The target, an HNH endonuclease family protein from Klebsiella pneumoniae: YGSLEEDGSADPHTRDVLLLQSMLRITYTSPRTMHWITKVLRWLSVKAPRDVKHADLADLLKGYARSKVKETFSFEKDQQPQGFGISRIVFSYLDYLLLSDSSKRDFKFQFRTSIEHFYPQHPDKEQSGAVVSGSSLNLLGNLALVSVSANSKFSNSLPRAKAENFKDTIELQSPKLKRMAEITRNTNWDDQQITAHHEAMVTLLRDDVSLVEASGRSNPGR

The starting binder, a nanobody: EVQLAESGGGLVEPGGSLRLSCAASGRTLSRDPLGWGRQAPGKQRELVATILYDGFARYVDSVKGRFTISRDNAKNTVYLQMNSLKPEDTAVYYCNARLSSPNRPPTDSWGQGTQVTVSS

Predicted complex (target, then binder):
Amino acid sequence: YGSLEEDGSADPHTRDVLLLQSMLRITYTSPRTMHWITKVLRWLSVKAPRDVKHADLADLLKGYARSKVKETFSFEKDQQPQGFGISRIVFSYLDYLLLSDSSKRDFKFQFRTSIEHFYPQHPDKEQSGAVVSGSSLNLLGNLALVSVSANSKFSNSLPRAKAENFKDTIELQSPKLKRMAEITRNTNWDDQQITAHHEAMVTLLRDDVSLVEASGRSNPGR
Amino acid sequence: EVQLAESGGGLVEPGGSLRLSCAASGRTLSRDPLGWGRQAPGKQRELVATILYDGFARYVDSVKGRFTISRDNAKNTVYLQMNSLKPEDTAVYYCNARLSSPNRPPTDSWGQGTQVTVSS
């Protein structure tokens, strides 16, 4: 599929479509959950081939992801899901939103089914000088979506040990987890960092809708 | 109670530049998400740019590449550098902070606004 122009450069909207399709494919892996494919096919079935633009398809796929996030994740603190109750699309879409234009070129979504507690539920040893309360452990701010093999590799290691010893693994798994590791390397990882990252991630999701509506591209057609 | 004060608006020709500033008092905003919104005549207020505590910024498509949001946590201030201004950028621009509280839902705080007019 025409992912490159004749001059060898990739069109930014083509890269977006490829990333968004791979994000949805690895998030919705069963026939019962693959409704996004049906939505794309219906959208295509009413268009002439020359009227199909990558930017419009990217908007459709983003709109699908947004609707699924809205269905499963409240922006109100007292109604937010925690721990394993957080839908995988929330993690996957955050990972997408955290990619810069240059990072989109290199990042590939991997199959990921494990919710990683960056500060572990059962740490191998107590983190010196840092305070992580039980109420912080299951916040989105302490969690990331990773593969089963990455989760096993991290085990019950403390955040600094994960950040220092598994840098390459972290970068392959999740832009969100990479950001958590960077915070840990620059400062530490306690309740303050978990809460700040949590609020930043919730704000990123909430404002994604507002930024799209402001551009005048929030017209879904139905 | 936080107070947000915008400055730097004005009249500018198409293609010109302006830098908006927003000084905050009453609360240190170093951990809070900040942003800029705008309201054109007859339209609802829309968010234009956001910046997280660590400098991660996002923009509405219509200003991407032209506007730059930044924050100076030491001065408790957020900025919007606006380049290559177009007549459609004409609006009242508002500073935004997303304030969290341990026992309450997050609330938006907005400034009084500063007028930006892009006209030949």

The site is a helical surface where nonpolar target residues such as Leu98, Ile183, Ala196 and Ala200 lie among charged ones, including Arg179, Glu199, Arg206, Asp207 and Asp208. All structures and binding outcomes here come from computation rather than experiment.

Each variant is compared with the template, the best design so far. The first template is the starting nanobody, which has no reliably modelled position on the target. Numbering is sequential along each chain and follows no antibody scheme.

## Variant 1: p.Phe56Trp

What does a larger aromatic ring do at Phe56 in CDR2, whose contacts are still unknown?

Result: The mutation is predicted to impair binding. The variant cannot be placed reliably either, so there are no contacts to explain why.

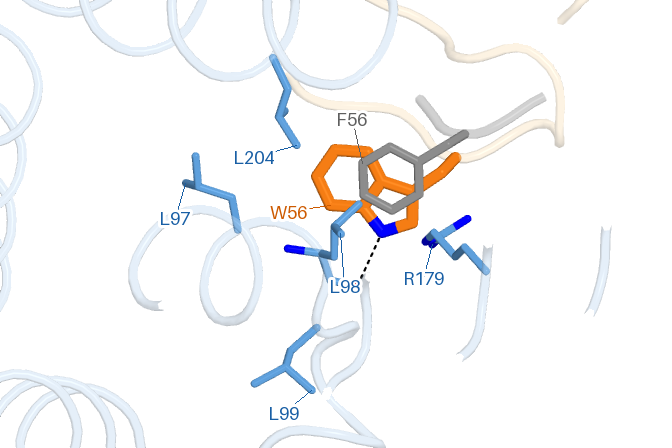
The p.Phe56Trp mutation, with the old side chain in gray, the new one in orange, and target residues including Leu98, Arg179 and Leu204 in blue. Here and below, any dashes link polar atoms that lie close in one sampled model; the description keeps to bonds found in a majority of the models.

## Variant 2: p.Asp54Glu

Asp54, also in CDR2, has no established partner. What if it keeps its charge but grows by one carbon?

Result: The longer acid is expected to impair binding. Placement remains uncertain, and so does the cause.

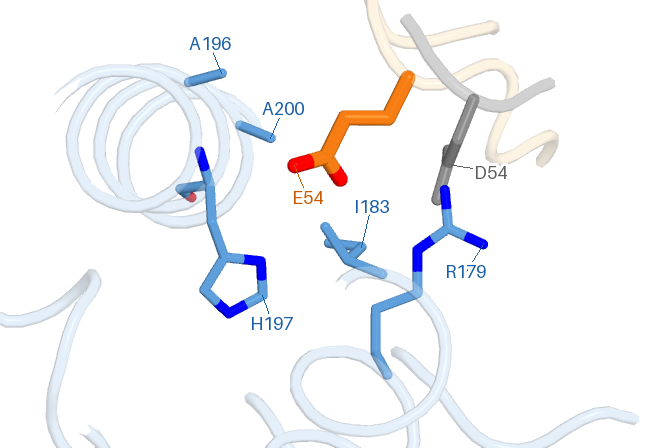
The p.Asp54Glu mutation with target residues including Arg179, Ile183 and His197.

## Variant 3: p.Leu52Gly

What happens when CDR2's Leu52, likewise without known contacts, loses its side chain?

Result: Predicted binding is impaired, again without a dependable model of the complex. Glycine removes nonpolar surface and can loosen a loop, though either explanation is a guess.

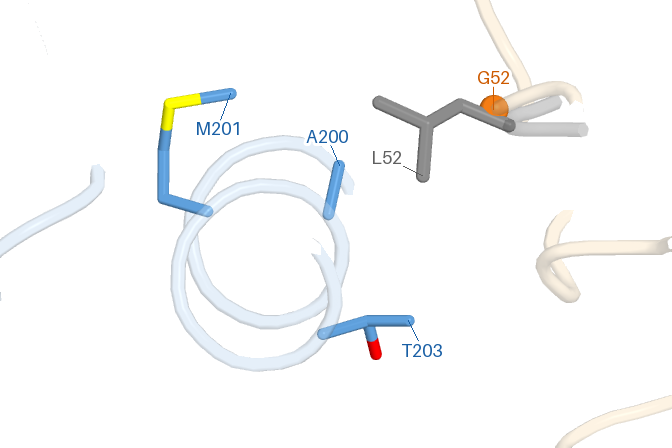
The p.Leu52Gly mutation with the target's Ala200, Met201 and Thr203.

## Variant 4: p.Ser100Glu

Ser100 in CDR3 has no defined contacts yet. How does a longer, negatively charged side chain fare?

Result: Glutamate is predicted to impair binding. The nanobody's position is still unresolved, leaving the reason open.

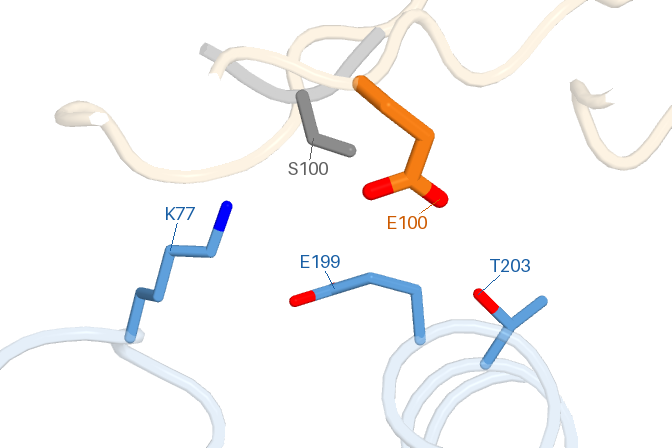
The p.Ser100Glu mutation with the target's Lys77, Glu199 and Thr203.

## Variant 5: p.Arg31Tyr, p.Tyr53Phe and p.Asn103Gly

None of these residues has a known partner. What if CDR1 trades a charge for a ring at 31, CDR2 loses a hydroxyl at 53, and CDR3 takes a glycine at 103?

Result: Together they are predicted to improve binding, and this variant becomes the template. It now has a credible position on the target. Tyr31 lies against the target's Gln192 and Ala196, Phe53 meets Ile183, Ala196, His197 and Ala200, and Gly103 makes no consistent contact. The rings plausibly cover surface left open by the small alanines, but no single mutation can take the credit.

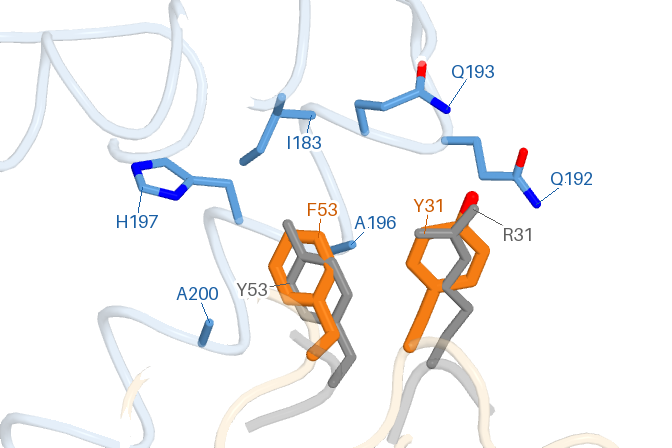
The p.Tyr53Phe and p.Arg31Tyr mutations with target residues including Ile183, Gln192, Ala196 and His197.

## Variant 6: p.Asp54Trp, p.Arg58Asn and p.Arg98Thr

In CDR2, Asp54 forms a salt bridge with the target's Arg179, while Arg58 forms one with Asp208 and touches Leu204. CDR3's Arg98 pairs with the target's Asp207 but sits near the like-charged Arg206. What if all three binder residues become neutral?

Result: The combination is predicted to impair binding severely, and the nanobody loses its defined position. Removing the salt bridges is a likely cause, though tryptophan's bulk may contribute and the effects cannot be separated.

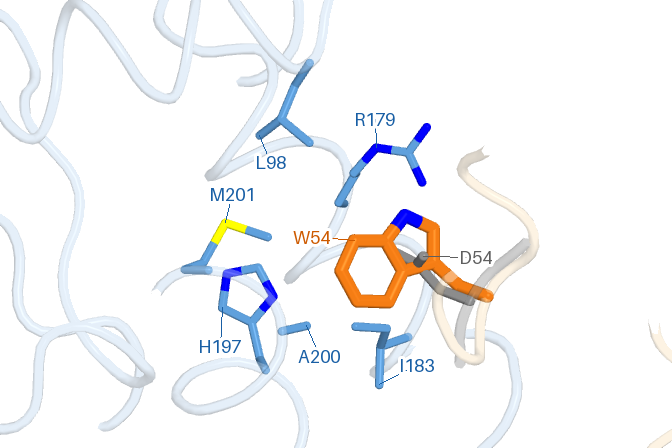
The p.Asp54Trp mutation laid onto the template's pose, with target residues including Arg179, Ile183 and His197.

## Variant 7: p.Ser100Val

Ser100 now hydrogen-bonds to the target's Lys77. What comes of exchanging it for a small, branched hydrophobe?

Result: Valine is predicted to improve binding and joins the template. The nanobody shifts, and Val100 rests against the target's Thr195 and Glu199. Tyr31 gains a hydrogen bond to target Gln193, framework Leu47 reaches target Asp207, and Arg98 moves its salt bridge from Asp207 to Glu199. Nonpolar packing seems to suit this position, and the nearby Glu199 could, in hindsight, have repelled the earlier glutamate.

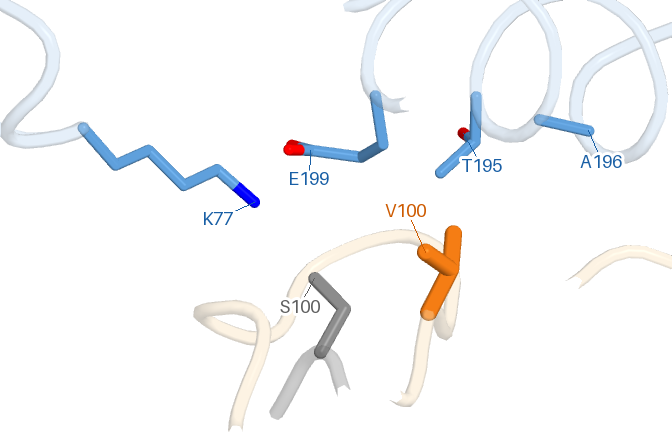
The p.Ser100Val mutation with the target's Lys77, Thr195, Ala196 and Glu199.

## Variant 8: p.Pro102Ala

Pro102 in CDR3 sits against the target's Thr195. What does replacing its ring with a methyl group do?

Result: Alanine is expected to impair binding. It only grazes the target's Lys77, and Arg98 loses its bridge to target Glu199, although Tyr31 gains a hydrogen bond to target Gln192. Proline probably supplies both packing and loop stiffness.

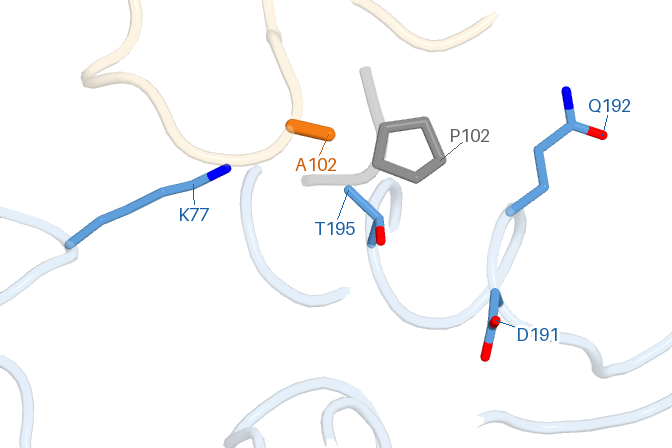
The p.Pro102Ala mutation with the target's Lys77, Asp191, Gln192 and Thr195.

## Variant 9: p.Pro102Thr

How does threonine, branched and polar, compare with Pro102 beside the target's Thr195?

Result: It too is predicted to impair binding. Thr102 scarcely reaches the target's Lys77, and the nanobody shifts. Tyr31 again bonds to target Gln192, while Arg98 trades target Glu199 for Asp207 and loses a hydrogen bond to Thr203. Two different replacements faring poorly suggests that proline's shape matters.

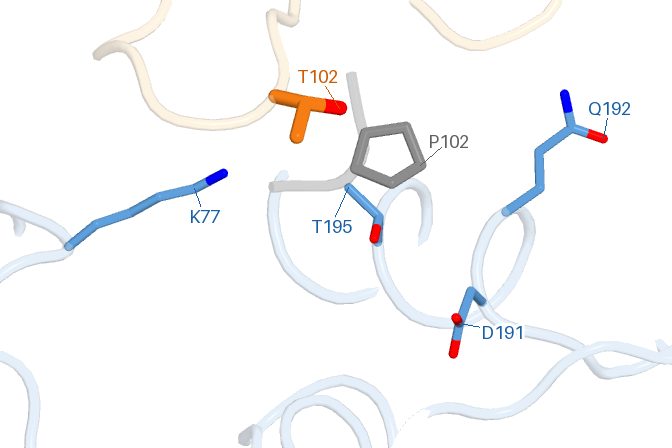
The p.Pro102Thr mutation with the target's Lys77, Asp191, Gln192 and Thr195.

## Variant 10: p.Phe53Gln

Phe53 spans the target's Ile183, Ala196, His197 and Ala200. What if a flexible amide takes the ring's place?

Result: The swap is predicted to impair binding. Gln53 touches the target's Ala196 and hydrogen-bonds to its backbone, but leaves the rest of the patch. Elsewhere, Tyr31 loses its bond to target Gln193, while framework Val60 reaches target Leu211. The new contacts apparently cannot repay the ring's broad coverage.

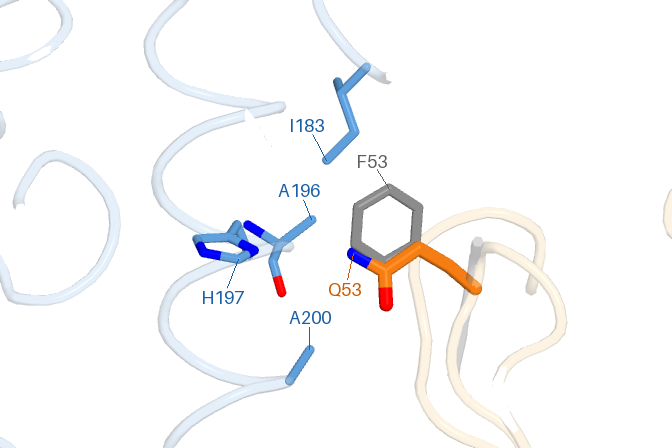
The p.Phe53Gln mutation with the target's Ile183, Ala196, His197 and Ala200.

## Variant 11: p.Pro33Asn

Pro33 in CDR1 leans on the target's Thr203. How does a polar residue with a freer backbone fare here?

Result: Asparagine is predicted to improve binding and is carried forward. Asn33 contacts the target's Ala200 instead, and Arg98 loses its hydrogen bond to target Thr203. These contacts do not readily explain the gain; the loop may simply sit more comfortably.

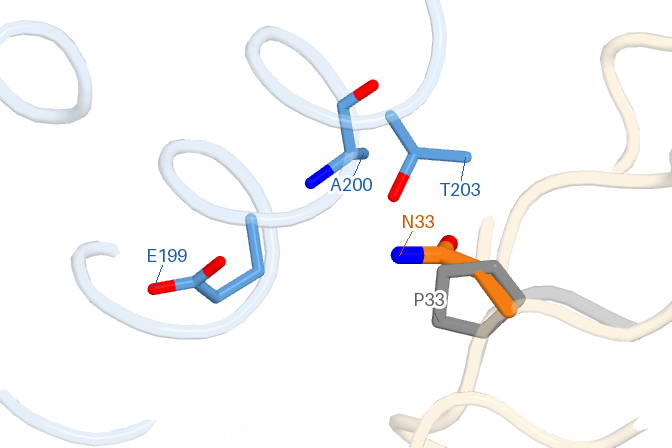
The p.Pro33Asn mutation with the target's Glu199, Ala200 and Thr203.

## Variant 12: p.Phe53Val

What if Phe53, still covering the target's Ile183, Ala196, His197 and Ala200, gives way to a smaller hydrophobe?

Result: Predicted binding is greatly impaired. Of those partners, Val53 keeps only Ala196. The nanobody shifts, Tyr31 leaves target Ala196, and Leu47 and Thr50 both lose target Asp207. Reach seems to matter as well as hydrophobicity, since even the polar but longer glutamine costs less.

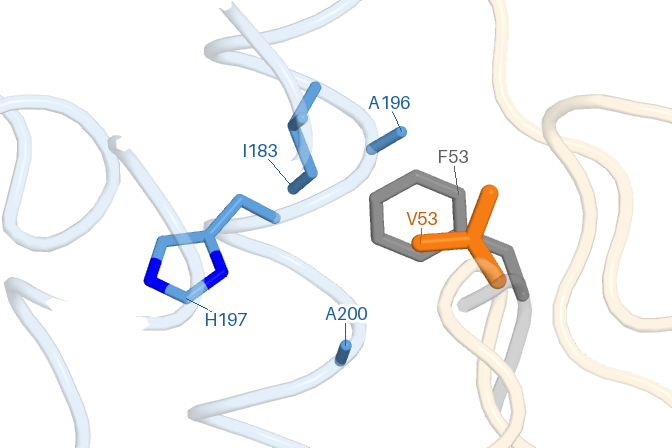
The p.Phe53Val mutation with the target's Ile183, Ala196, His197 and Ala200.

## Variant 13: p.Arg104Tyr

Arg104 in CDR3 just brushes the target's Lys77. What does a neutral aromatic side chain do there?

Result: Predicted binding is essentially unchanged, and the template keeps arginine. Tyr104 makes the same glancing contact, suggesting that this position contributes little.

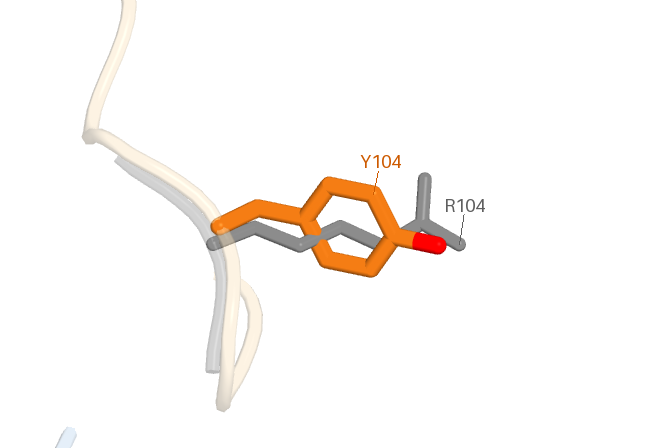
The p.Arg104Tyr mutation, with no target residue close enough to draw.

## Variant 14: p.Asp54Glu

In the current template, Asp54 pairs with the target's Arg179. How does the longer acid fare in this setting?

Result: Once more, it is predicted to impair binding. Glu54 touches the target's Ile183 and hydrogen-bonds to His197, giving up the salt bridge. Phe53 also loses target Ala200, and Leu47 loses target Asp207. Aspartate's length probably sets the charge beside Arg179 without disturbing the neighbouring ring.

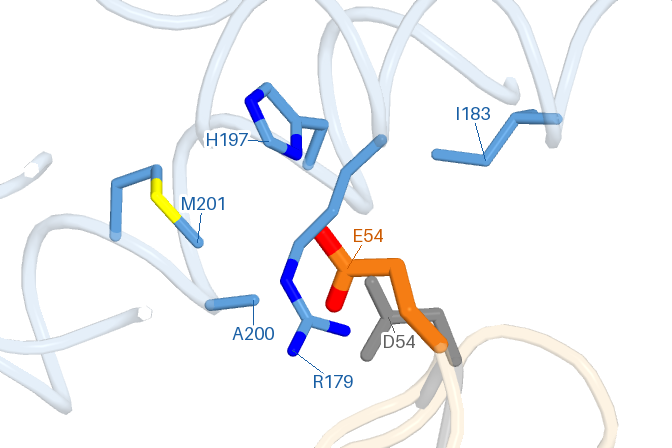
The p.Asp54Glu mutation with target residues including Arg179, Ile183, His197 and Ala200.

## Variant 15: p.Asn33Pro, p.Phe56Tyr and p.Tyr59His

Asn33 touches the target's Ala200, Phe56 lies against Leu98 and Arg179, and CDR2's Tyr59 has no lasting target contact. What happens with proline restored at 33, a hydroxyl added at 56 and histidine at 59?

Result: The trio is predicted to impair binding sharply. Pro33 returns to the target's Thr203. Tyr56 keeps the ring's contacts, adds target Leu204 and hydrogen-bonds to the backbone of target Leu97, while His59 finds no regular partner. Arg58 leaves Leu204 and approaches the target's like-charged Arg66. Undoing p.Pro33Asn probably accounts for part of the loss, but the shares are unknown.

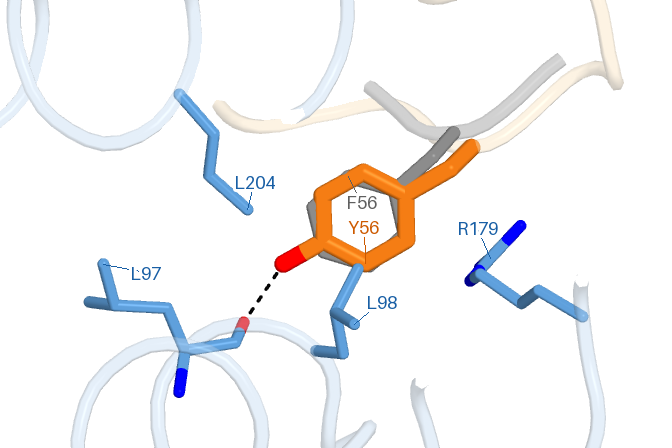
The p.Phe56Tyr mutation with the target's Leu97, Leu98, Arg179 and Leu204.

## The resulting design

The best design carries p.Arg31Tyr, p.Pro33Asn, p.Tyr53Phe, p.Ser100Val and p.Asn103Gly. It is predicted to bind far better than the starting nanobody, with a confidently modelled interface.

Its sequence: EVQLAESGGGLVEPGGSLRLSCAASGRTLSYDNLGWGRQAPGKQRELVATILFDGFARYVDSVKGRFTISRDNAKNTVYLQMNSLKPEDTAVYYCNARLVSPGRPPTDSWGQGTQVTVSS

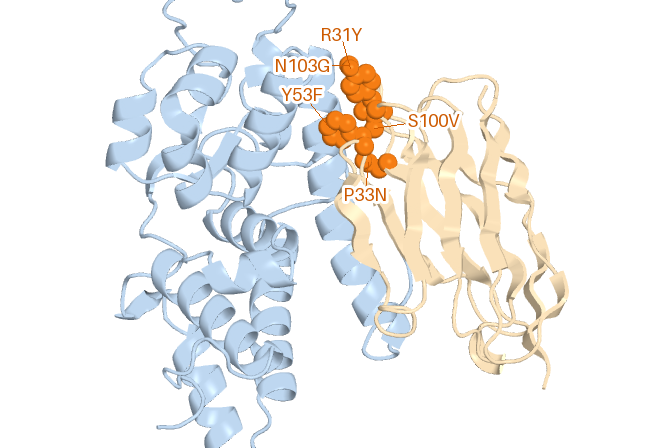
The whole final complex, with the target in pale blue, the binder in pale orange and side chains that differ from the start as orange spheres.

## What this target wants

The predictions favor a broad nonpolar ring at binder position 53, covering the target's Ile183, Ala196, His197 and Ala200. Around it, Tyr31 meets target Gln192, Gln193 and Ala196, Asn33 and Leu52 meet target Ala200, and Phe56 meets target Leu98 and Arg179. In CDR3, they favor a compact hydrophobe at 100, against target Thr195 and Glu199, and proline at 102, which ends up against target Gln192.

Complementary charges complete the modelled interface: the binder's Asp54, Arg58 and Asp108 pair with the target's Arg179, Asp208 and Arg206, respectively. Framework residues help too, with Leu47 and Val60 both touching target Leu211.

The predictions argue against a smaller side chain at 53, a longer acid at 54, replacing Pro102, restoring proline at 33, or neutralizing Asp54, Arg58 and Arg98 together. Gly52, Trp56 and Glu100 also look unfavorable, though they are tested only in the starting nanobody. On this surface, a new hydrogen bond is not expected to make up for lost ring packing or a lost salt bridge.